The starting design was a 94-residue minibinder that laid its first and third helices against a largely helical face of its target, a BON domain-containing protein from Streptomyces. All structures here were predicted, and each effect on binding was a computed judgement of the modelled interface rather than a measurement.

Target sequence: MPAPNSAPRIVSRADLLKVFLRTDEELATEIRRTVVERLFPLSHEAVKVTVTEGIATLTGQVRDSHLLGMAERLTHSVEGIVQVHCQLETPTSP

Starting design: SRIEELRRELFSELDDVYDELEEVVEREKGRSPEEIERKFAQIARRARKFIRRKVREFEREEGDREEVRRMVESLLRTIESIKAILFRRFLREA

Folding the sequences together gives this model.
Amino acid sequence: MPAPNSAPRIVSRADLLKVFLRTDEELATEIRRTVVERLFPLSHEAVKVTVTEGIATLTGQVRDSHLLGMAERLTHSVEGIVQVHCQLETPTSP
Amino acid sequence: SRIEELRRELFSELDDVYDELEEVVEREKGRSPEEIERKFAQIARRARKFIRRKVREFEREEGDREEVRRMVESLLRTIESIKAILFRRFLREA
């Protein structure tokens, strides 16, 4: 008999597949952490990231429009993203 | 204006950094992760030196400006994001 198992209970087959295949939410979390929070640290909570079937959409308002192009490029370079809709806006006030 | 000229020049450097790192990922797939990380660090160091030189030139003529300091901090964070995302892509494609 093997030693008593002190590890957590084995998850279901569906849960195992989810671990090996990155979900849309995991991709969205990566984009938030590696792109949005780094490029827009003062505005990141005003940015919404959603991913659906590898299509990322960024919406909300950021303080500096000069990084919008780079945000789009970086998001597109995240593994599993096939298309990016960057819909971020900059407030018009000084 | 002088700030907008500086901004265009420095943000163009971000695109150059992205292009150079992407080229490393595409053309040097047989290299070890340590070799690639060193190459990434070299490219990032050159970019930071370019940014610092341009800012010093601007400050000699226009003085120290809060907007320029915020711009530099943003550029440096963005370079780290570019490195991280493209290094992860290298590991996937290696």

On the binder's first helix, R7 and F11 lay against target H66, Y18 covered target M70, R73 and L74, and D15 and D19 formed salt bridges with target R73. On the third helix, T78, I82 and I85 met a nonpolar patch that included target L39, M70 and L74. Around it, binder R77 and S81 hydrogen-bonded to the target's backbone, while R88 and R92 paired with target E30 and E79. Each new design was made from the best so far, called the reference, and compared with it. Mutated positions always belong to the binder.

The first design carried D15T/L86K. D15 had formed a salt bridge with target R73, while L86 only grazed target S77. Predicted affinity fell sharply, and no reliable binding pose emerged. Threonine cannot supply the lost negative charge, and lysine put a charge where leucine may have supported the binder's own fold, so either could have been responsible.

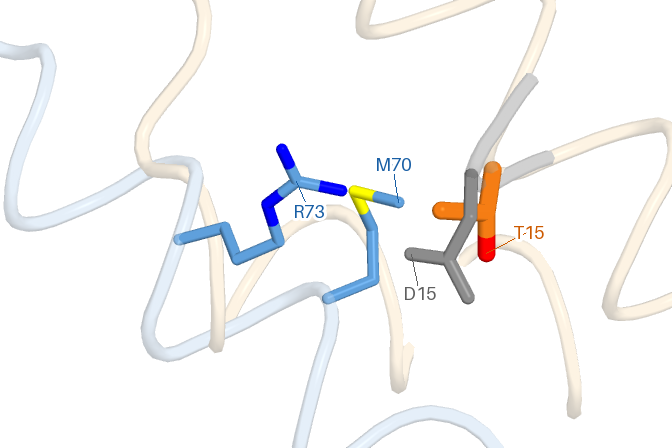
D15T beside target M70 and R73, with the old side chain in gray, the new one in orange and target residues in blue. These views use one predicted model apiece and draw its polar contacts as dashes; the text goes by what most predictions agree on, which may be fewer bonds.

R70W/I85E replaced an arginine lying near the like-charged target R63 and an isoleucine nestled against target T34, L74 and S77. The design ranked far lower, with its placement on the target uncertain. Any relief of repulsion at position 70 was probably outweighed by the cost of burying a carboxylate near target L74, though the bulky tryptophan may also have interfered.

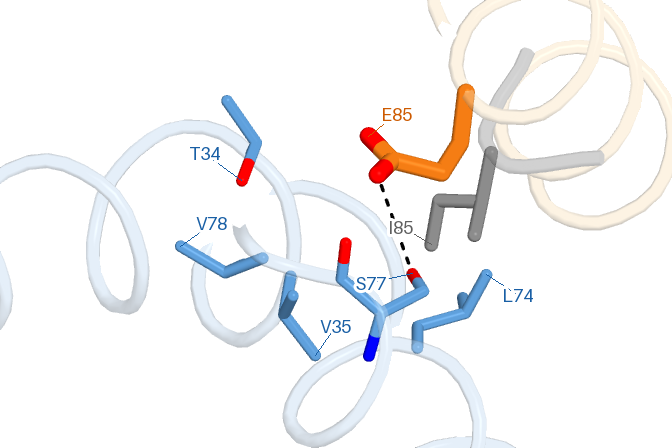
I85E among target T34, V35, L74, S77 and V78.

In D19E/L86S, an aspartate paired with target R73 was lengthened, and the leucine at the edge of target S77 became small and polar. This ranked much lower and gave no dependable pose. Glutamate retains the charge, so suspicion leaned toward the loss of leucine, although an extra methylene can also misalign a salt bridge.

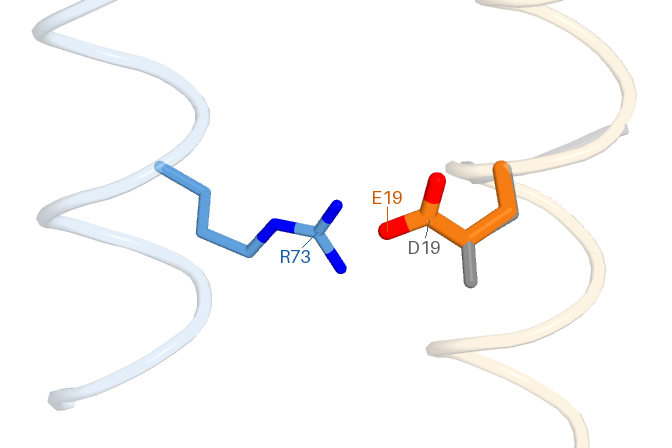
D19E next to target R73.

I82V/L86E trimmed the isoleucine resting on target M70 and L74 and made the marginal contact with target S77 acidic. Predicted affinity dropped steeply, leaving the binding mode unresolved. Valine may have left a gap over the nonpolar patch, and glutamate may have suited position 86 poorly.

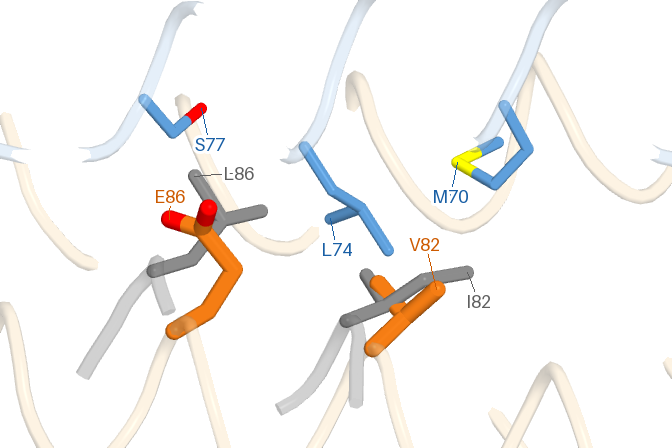
I82V and L86E with target M70, L74 and S77.

D15F/L86N put an aromatic ring in place of a partner of target R73, and an amide in place of the leucine skirting target S77. The result ranked far below the reference, with no convincing complex. Every polar replacement of L86 had now accompanied a large fall. Its faint target contact did not explain that, which suggested a structural role, but it was never mutated alone.

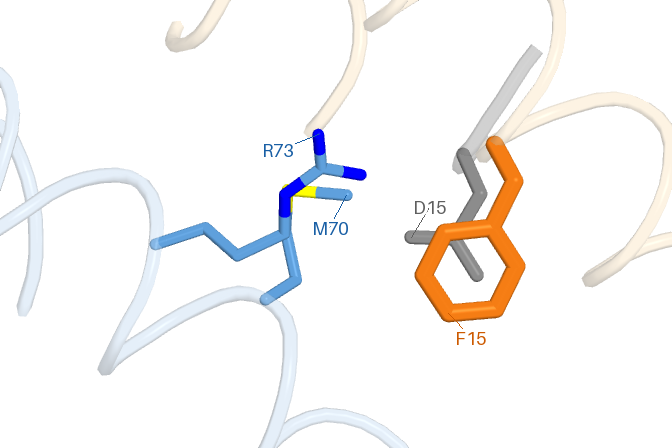
D15F near target M70 and R73.

R77H/R88K changed two arginines. R77 had hydrogen-bonded to the backbone of target R38 and leaned on target P41, while R88 had paired with target E30 close to the like-charged target R22. The design ranked lower. K88 kept the salt bridge and no longer crowded target R22, but H77 merely rested against target R38. The shorter histidine probably could not reach the backbone, making that lost hydrogen bond the likelier cause.

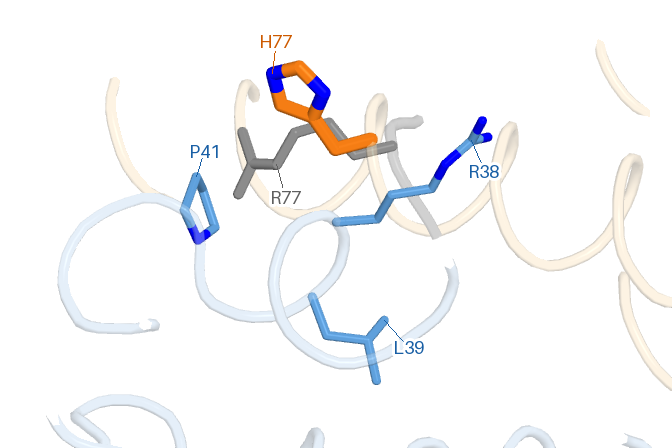
R77H with target R38, L39 and P41.

With I82Y/R92Q, the contact over target M70 and L74 grew into a phenol, and the arginine that lay along target E79 and paired with it became neutral. A large fall in predicted affinity followed, and no pose could be trusted. Tyrosine may have been too large for the space, while glutamine gave up a charge attraction at the rim.

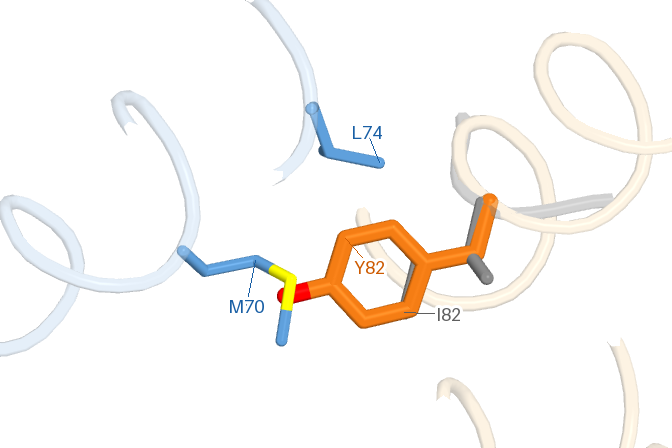
I82Y against target M70 and L74.

D15V/R70K exchanged the aspartate bridging to target R73 for valine and kept a positive charge near target R63. It ranked far lower, without a well-defined pose. Since arginine to lysine is a mild change, D15V was the stronger suspect. Like threonine and phenylalanine before it, valine offered target R73 no countercharge.

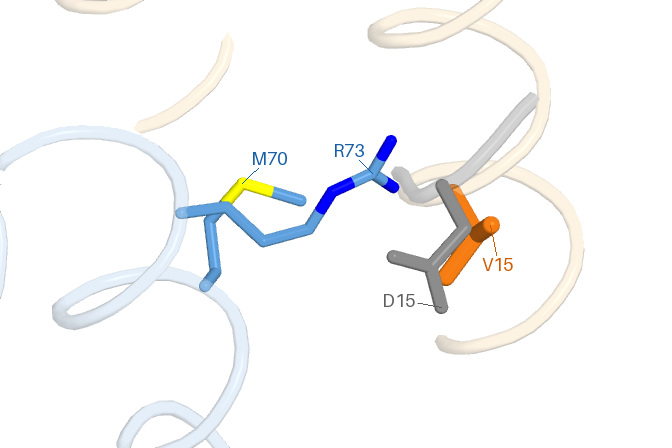
D15V alongside target M70 and R73.

E4S/I85Y altered a glutamate that just brushed target H66 and the isoleucine set against target T34, L74 and S77. Predicted affinity fell a long way, and the binder found no settled position. With E4 so peripheral, the more plausible explanation was that tyrosine overfilled the site at position 85.

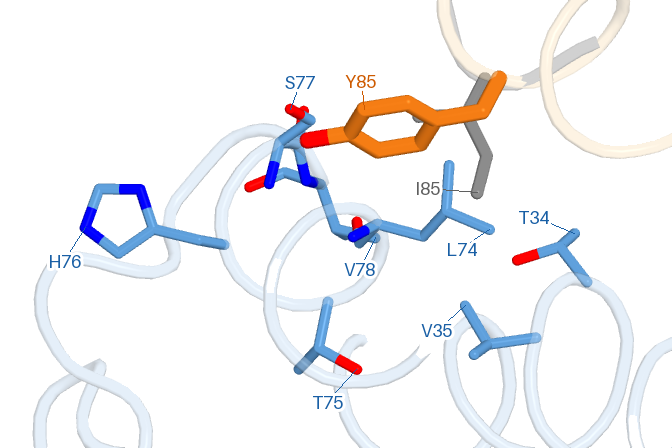
I85Y surrounded by target T34, V35, L74, T75, H76, S77 and V78.

Y18F/E93S removed the hydroxyl through which Y18 hydrogen-bonded to target S77 as its ring covered target M70, R73 and L74. E93 had made no lasting contact. The design ranked higher and became the reference. F18 kept the ring contacts without the hydrogen bond, and S93 stayed off the target. A hydroxyl must shed water to enter an interface, so this one may have cost more than its bond repaid, though an indirect effect of E93S remained possible.

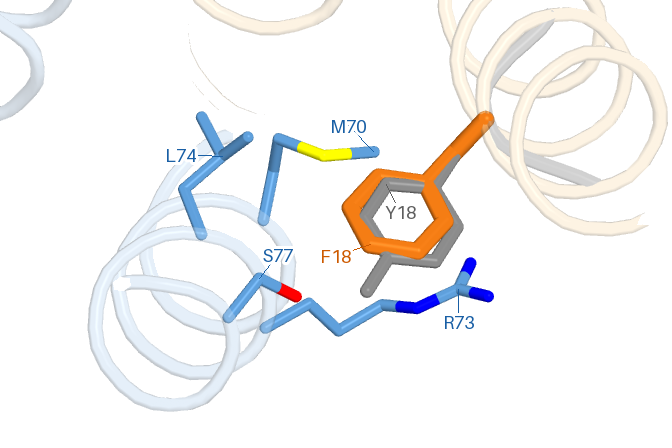
Y18F with target M70, R73, L74 and S77.

F18E/T78V swapped that ring over target M70, R73 and L74 for an acid, and made the threonine touching target L39 fully nonpolar. This ranked far lower and yielded no credible pose. Glutamate could in principle pair with target R73, but it would leave the methionine and leucine poorly covered, which probably mattered more than the similarly shaped valine.

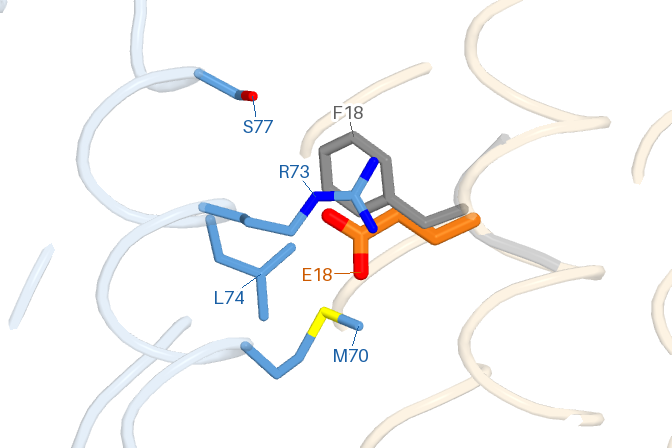
F18E facing target M70, R73, L74 and S77.

F11H/A84L changed the phenylalanine lying on target H66 and L67, along with an alanine that scarcely reached target R38. Predicted affinity rose, and both mutations were carried forward. H11 kept the same neighbours, L84 settled against target T34, and binder L14 now touched target M70. Binder R7 lost a salt bridge that it had made with target D64 in the previous reference, and the backbone hydrogen bond between binder E80 and target R38 also disappeared. Added nonpolar packing may have outweighed these losses, but neither mutation could be credited alone.

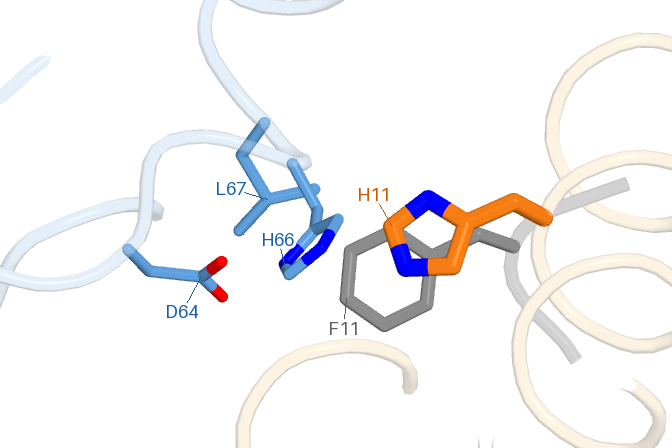
F11H beside target D64, H66 and L67.

L14I/F18V put beta-branched residues at the leucine on target M70 and the phenylalanine across target M70, R73 and L74. The design ranked far beneath the new reference, with no clear docking arrangement. Valine likely could not span the surface the ring had covered, and both replacements are less favorable in a helix than leucine.

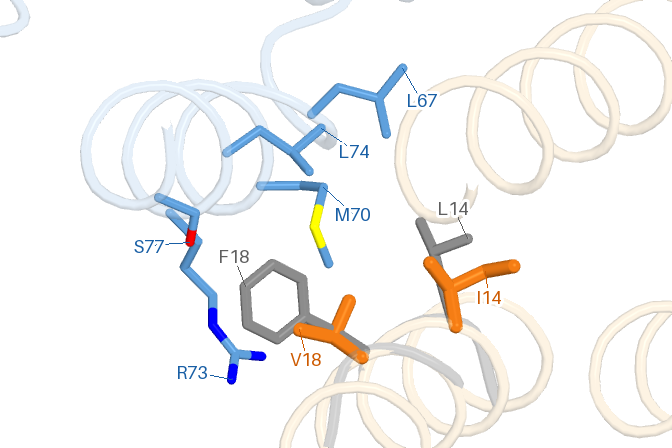
L14I and F18V with target L67, M70, R73, L74 and S77.

L14E/F18H made those same neighbours of target M70 polar. Predicted affinity plunged, and the pose was indeterminate. Histidine had been accepted at position 11, but the patch under position 18 may have needed a more hydrophobic ring. A carboxylate beside the methionine could have been just as damaging.

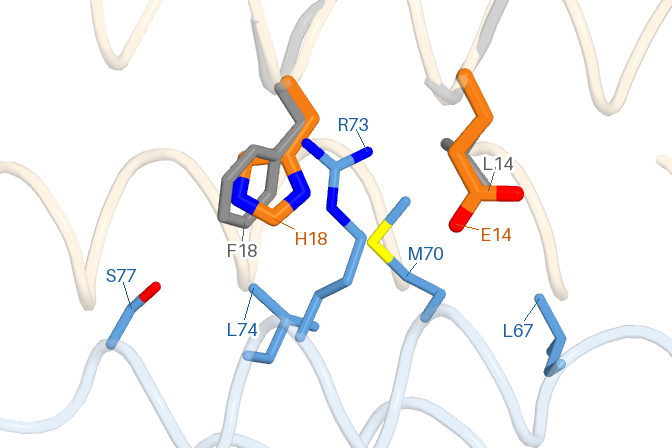
L14E and F18H opposite target L67, M70, R73, L74 and S77.

I82L/R88M moved the branch point of the side chain on target M70 and L74, and neutralized the arginine paired with target E30. It ranked much lower, with no reliable model of the complex. The lost salt bridge was one possible cause. Another was shape, since smaller, larger and now isomeric replacements of I82 had all appeared in designs that fell, though always with a second mutation.

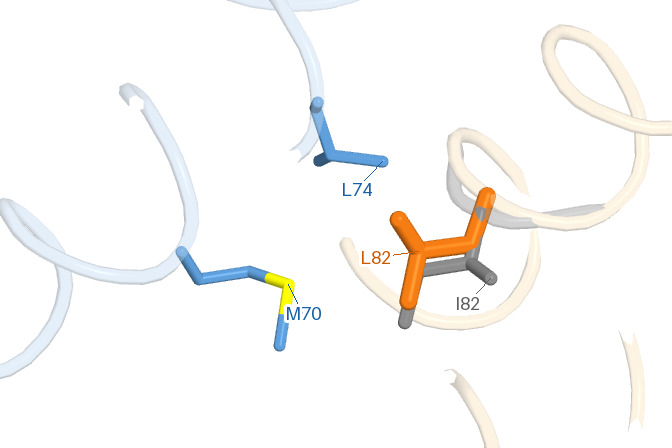
I82L over target M70 and L74.

F18V/R77Q shrank the ring on target M70, R73 and L74 and replaced the arginine that reached target P41 and the backbone of target R38. Predicted affinity fell heavily, and no firm pose remained. Each position had been changed in an earlier fall, so reduced nonpolar cover and a shorter hydrogen-bond donor could both have contributed.

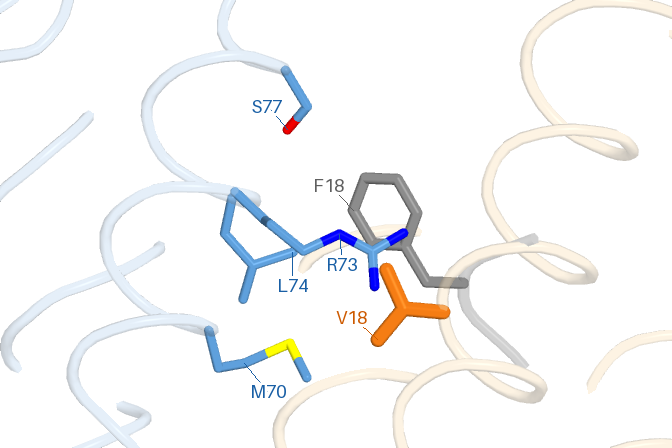
F18V near target M70, R73, L74 and S77.

E22A/I85V shortened a glutamate at the fringe of target R73 and the isoleucine then touching target T34, L74, S77 and V78. This design ranked higher and took over as the reference. A22 made no steady contact, and V85 let go of target T34 while keeping the rest. Binder R89 gained a hydrogen bond to the backbone of target S77 and a salt bridge with target E79. The smaller valine may have let the helix seat more closely, consistent with tyrosine being too bulky there, though helix-favoring alanine could also have helped.

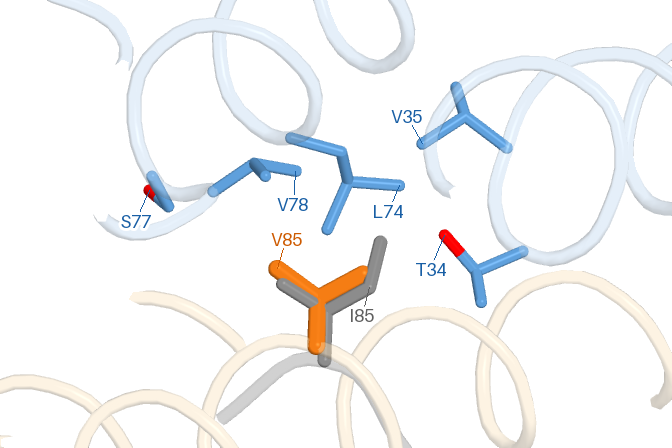
I85V amid target T34, V35, L74, S77 and V78.

E4R/S81A reversed the charge of a residue hardly in contact with target H66, and removed the hydroxyl of a serine that lay against target R38 and hydrogen-bonded to the backbone of target T34. Predicted affinity was essentially unchanged, so the reference stayed. R4 made no persistent contact, A81 still met target R38, and binder R92 picked up a salt bridge with target E30. The serine's hydrogen bond seemed dispensable, or else its loss was offset.

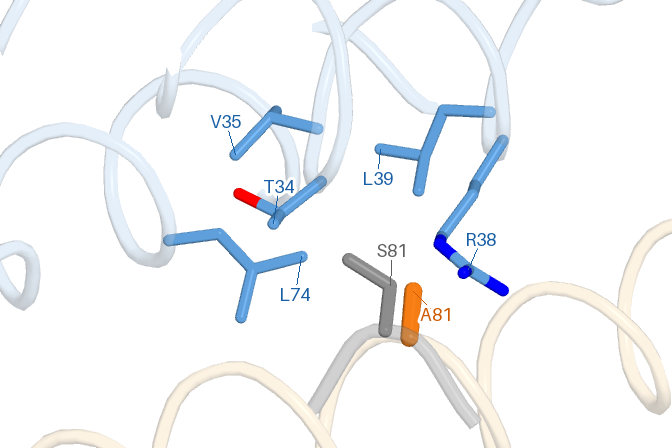
S81A with target T34, V35, R38, L39 and L74.

F18K/V85I placed lysine at the ring position over target M70, R73 and L74, and restored isoleucine where valine met target L74, S77 and V78. The design ranked far lower and had no trustworthy pose. Isoleucine had been compatible with earlier references, so lysine was the probable cause, bringing a positive charge next to target R73 while removing the aromatic surface.

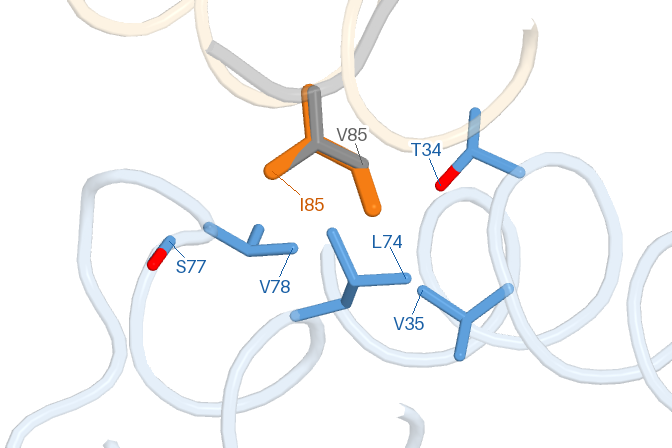
V85I beside target T34, V35, L74, S77 and V78.

The best design overall was therefore the one carrying F11H/Y18F/E22A/A84L/I85V/E93S. It ranked far higher than the start, and its interface was predicted with confidence.

Final design: SRIEELRRELHSELDDVFDELAEVVEREKGRSPEEIERKFAQIARRARKFIRRKVREFEREEGDREEVRRMVESLLRTIESIKLVLFRRFLRSA

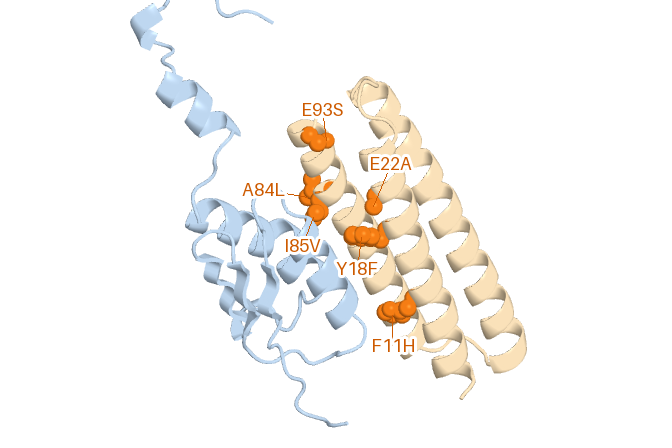
The final complex, with the target in pale blue, the binder in pale orange and side chains that differ from the start as orange spheres.

Taken together, the predictions favored closely fitted nonpolar cover for target M70 and L74: phenylalanine at binder position 18, isoleucine at 82, leucine at 14 and a compact valine at 85. Beside that core, the best design used leucine at 84 against target T34 and histidine at 11 against target H66 and L67. At the rim, the predictions favored aspartates at binder positions 15 and 19 for target R73, a long arginine at 77 for the backbone of target R38, and positive charges at 88 and 89 for target E30 and E79. The hydroxyls at binder positions 18 and 81 appeared unnecessary.

The predictions argued against charged or small residues at binder position 18, charge or bulk at 85, reshaping 82, neutralizing 15 and making 86 polar. Because mutations always came in pairs, these preferences were inferred from patterns across designs, and were firmest where several replacements pointed the same way.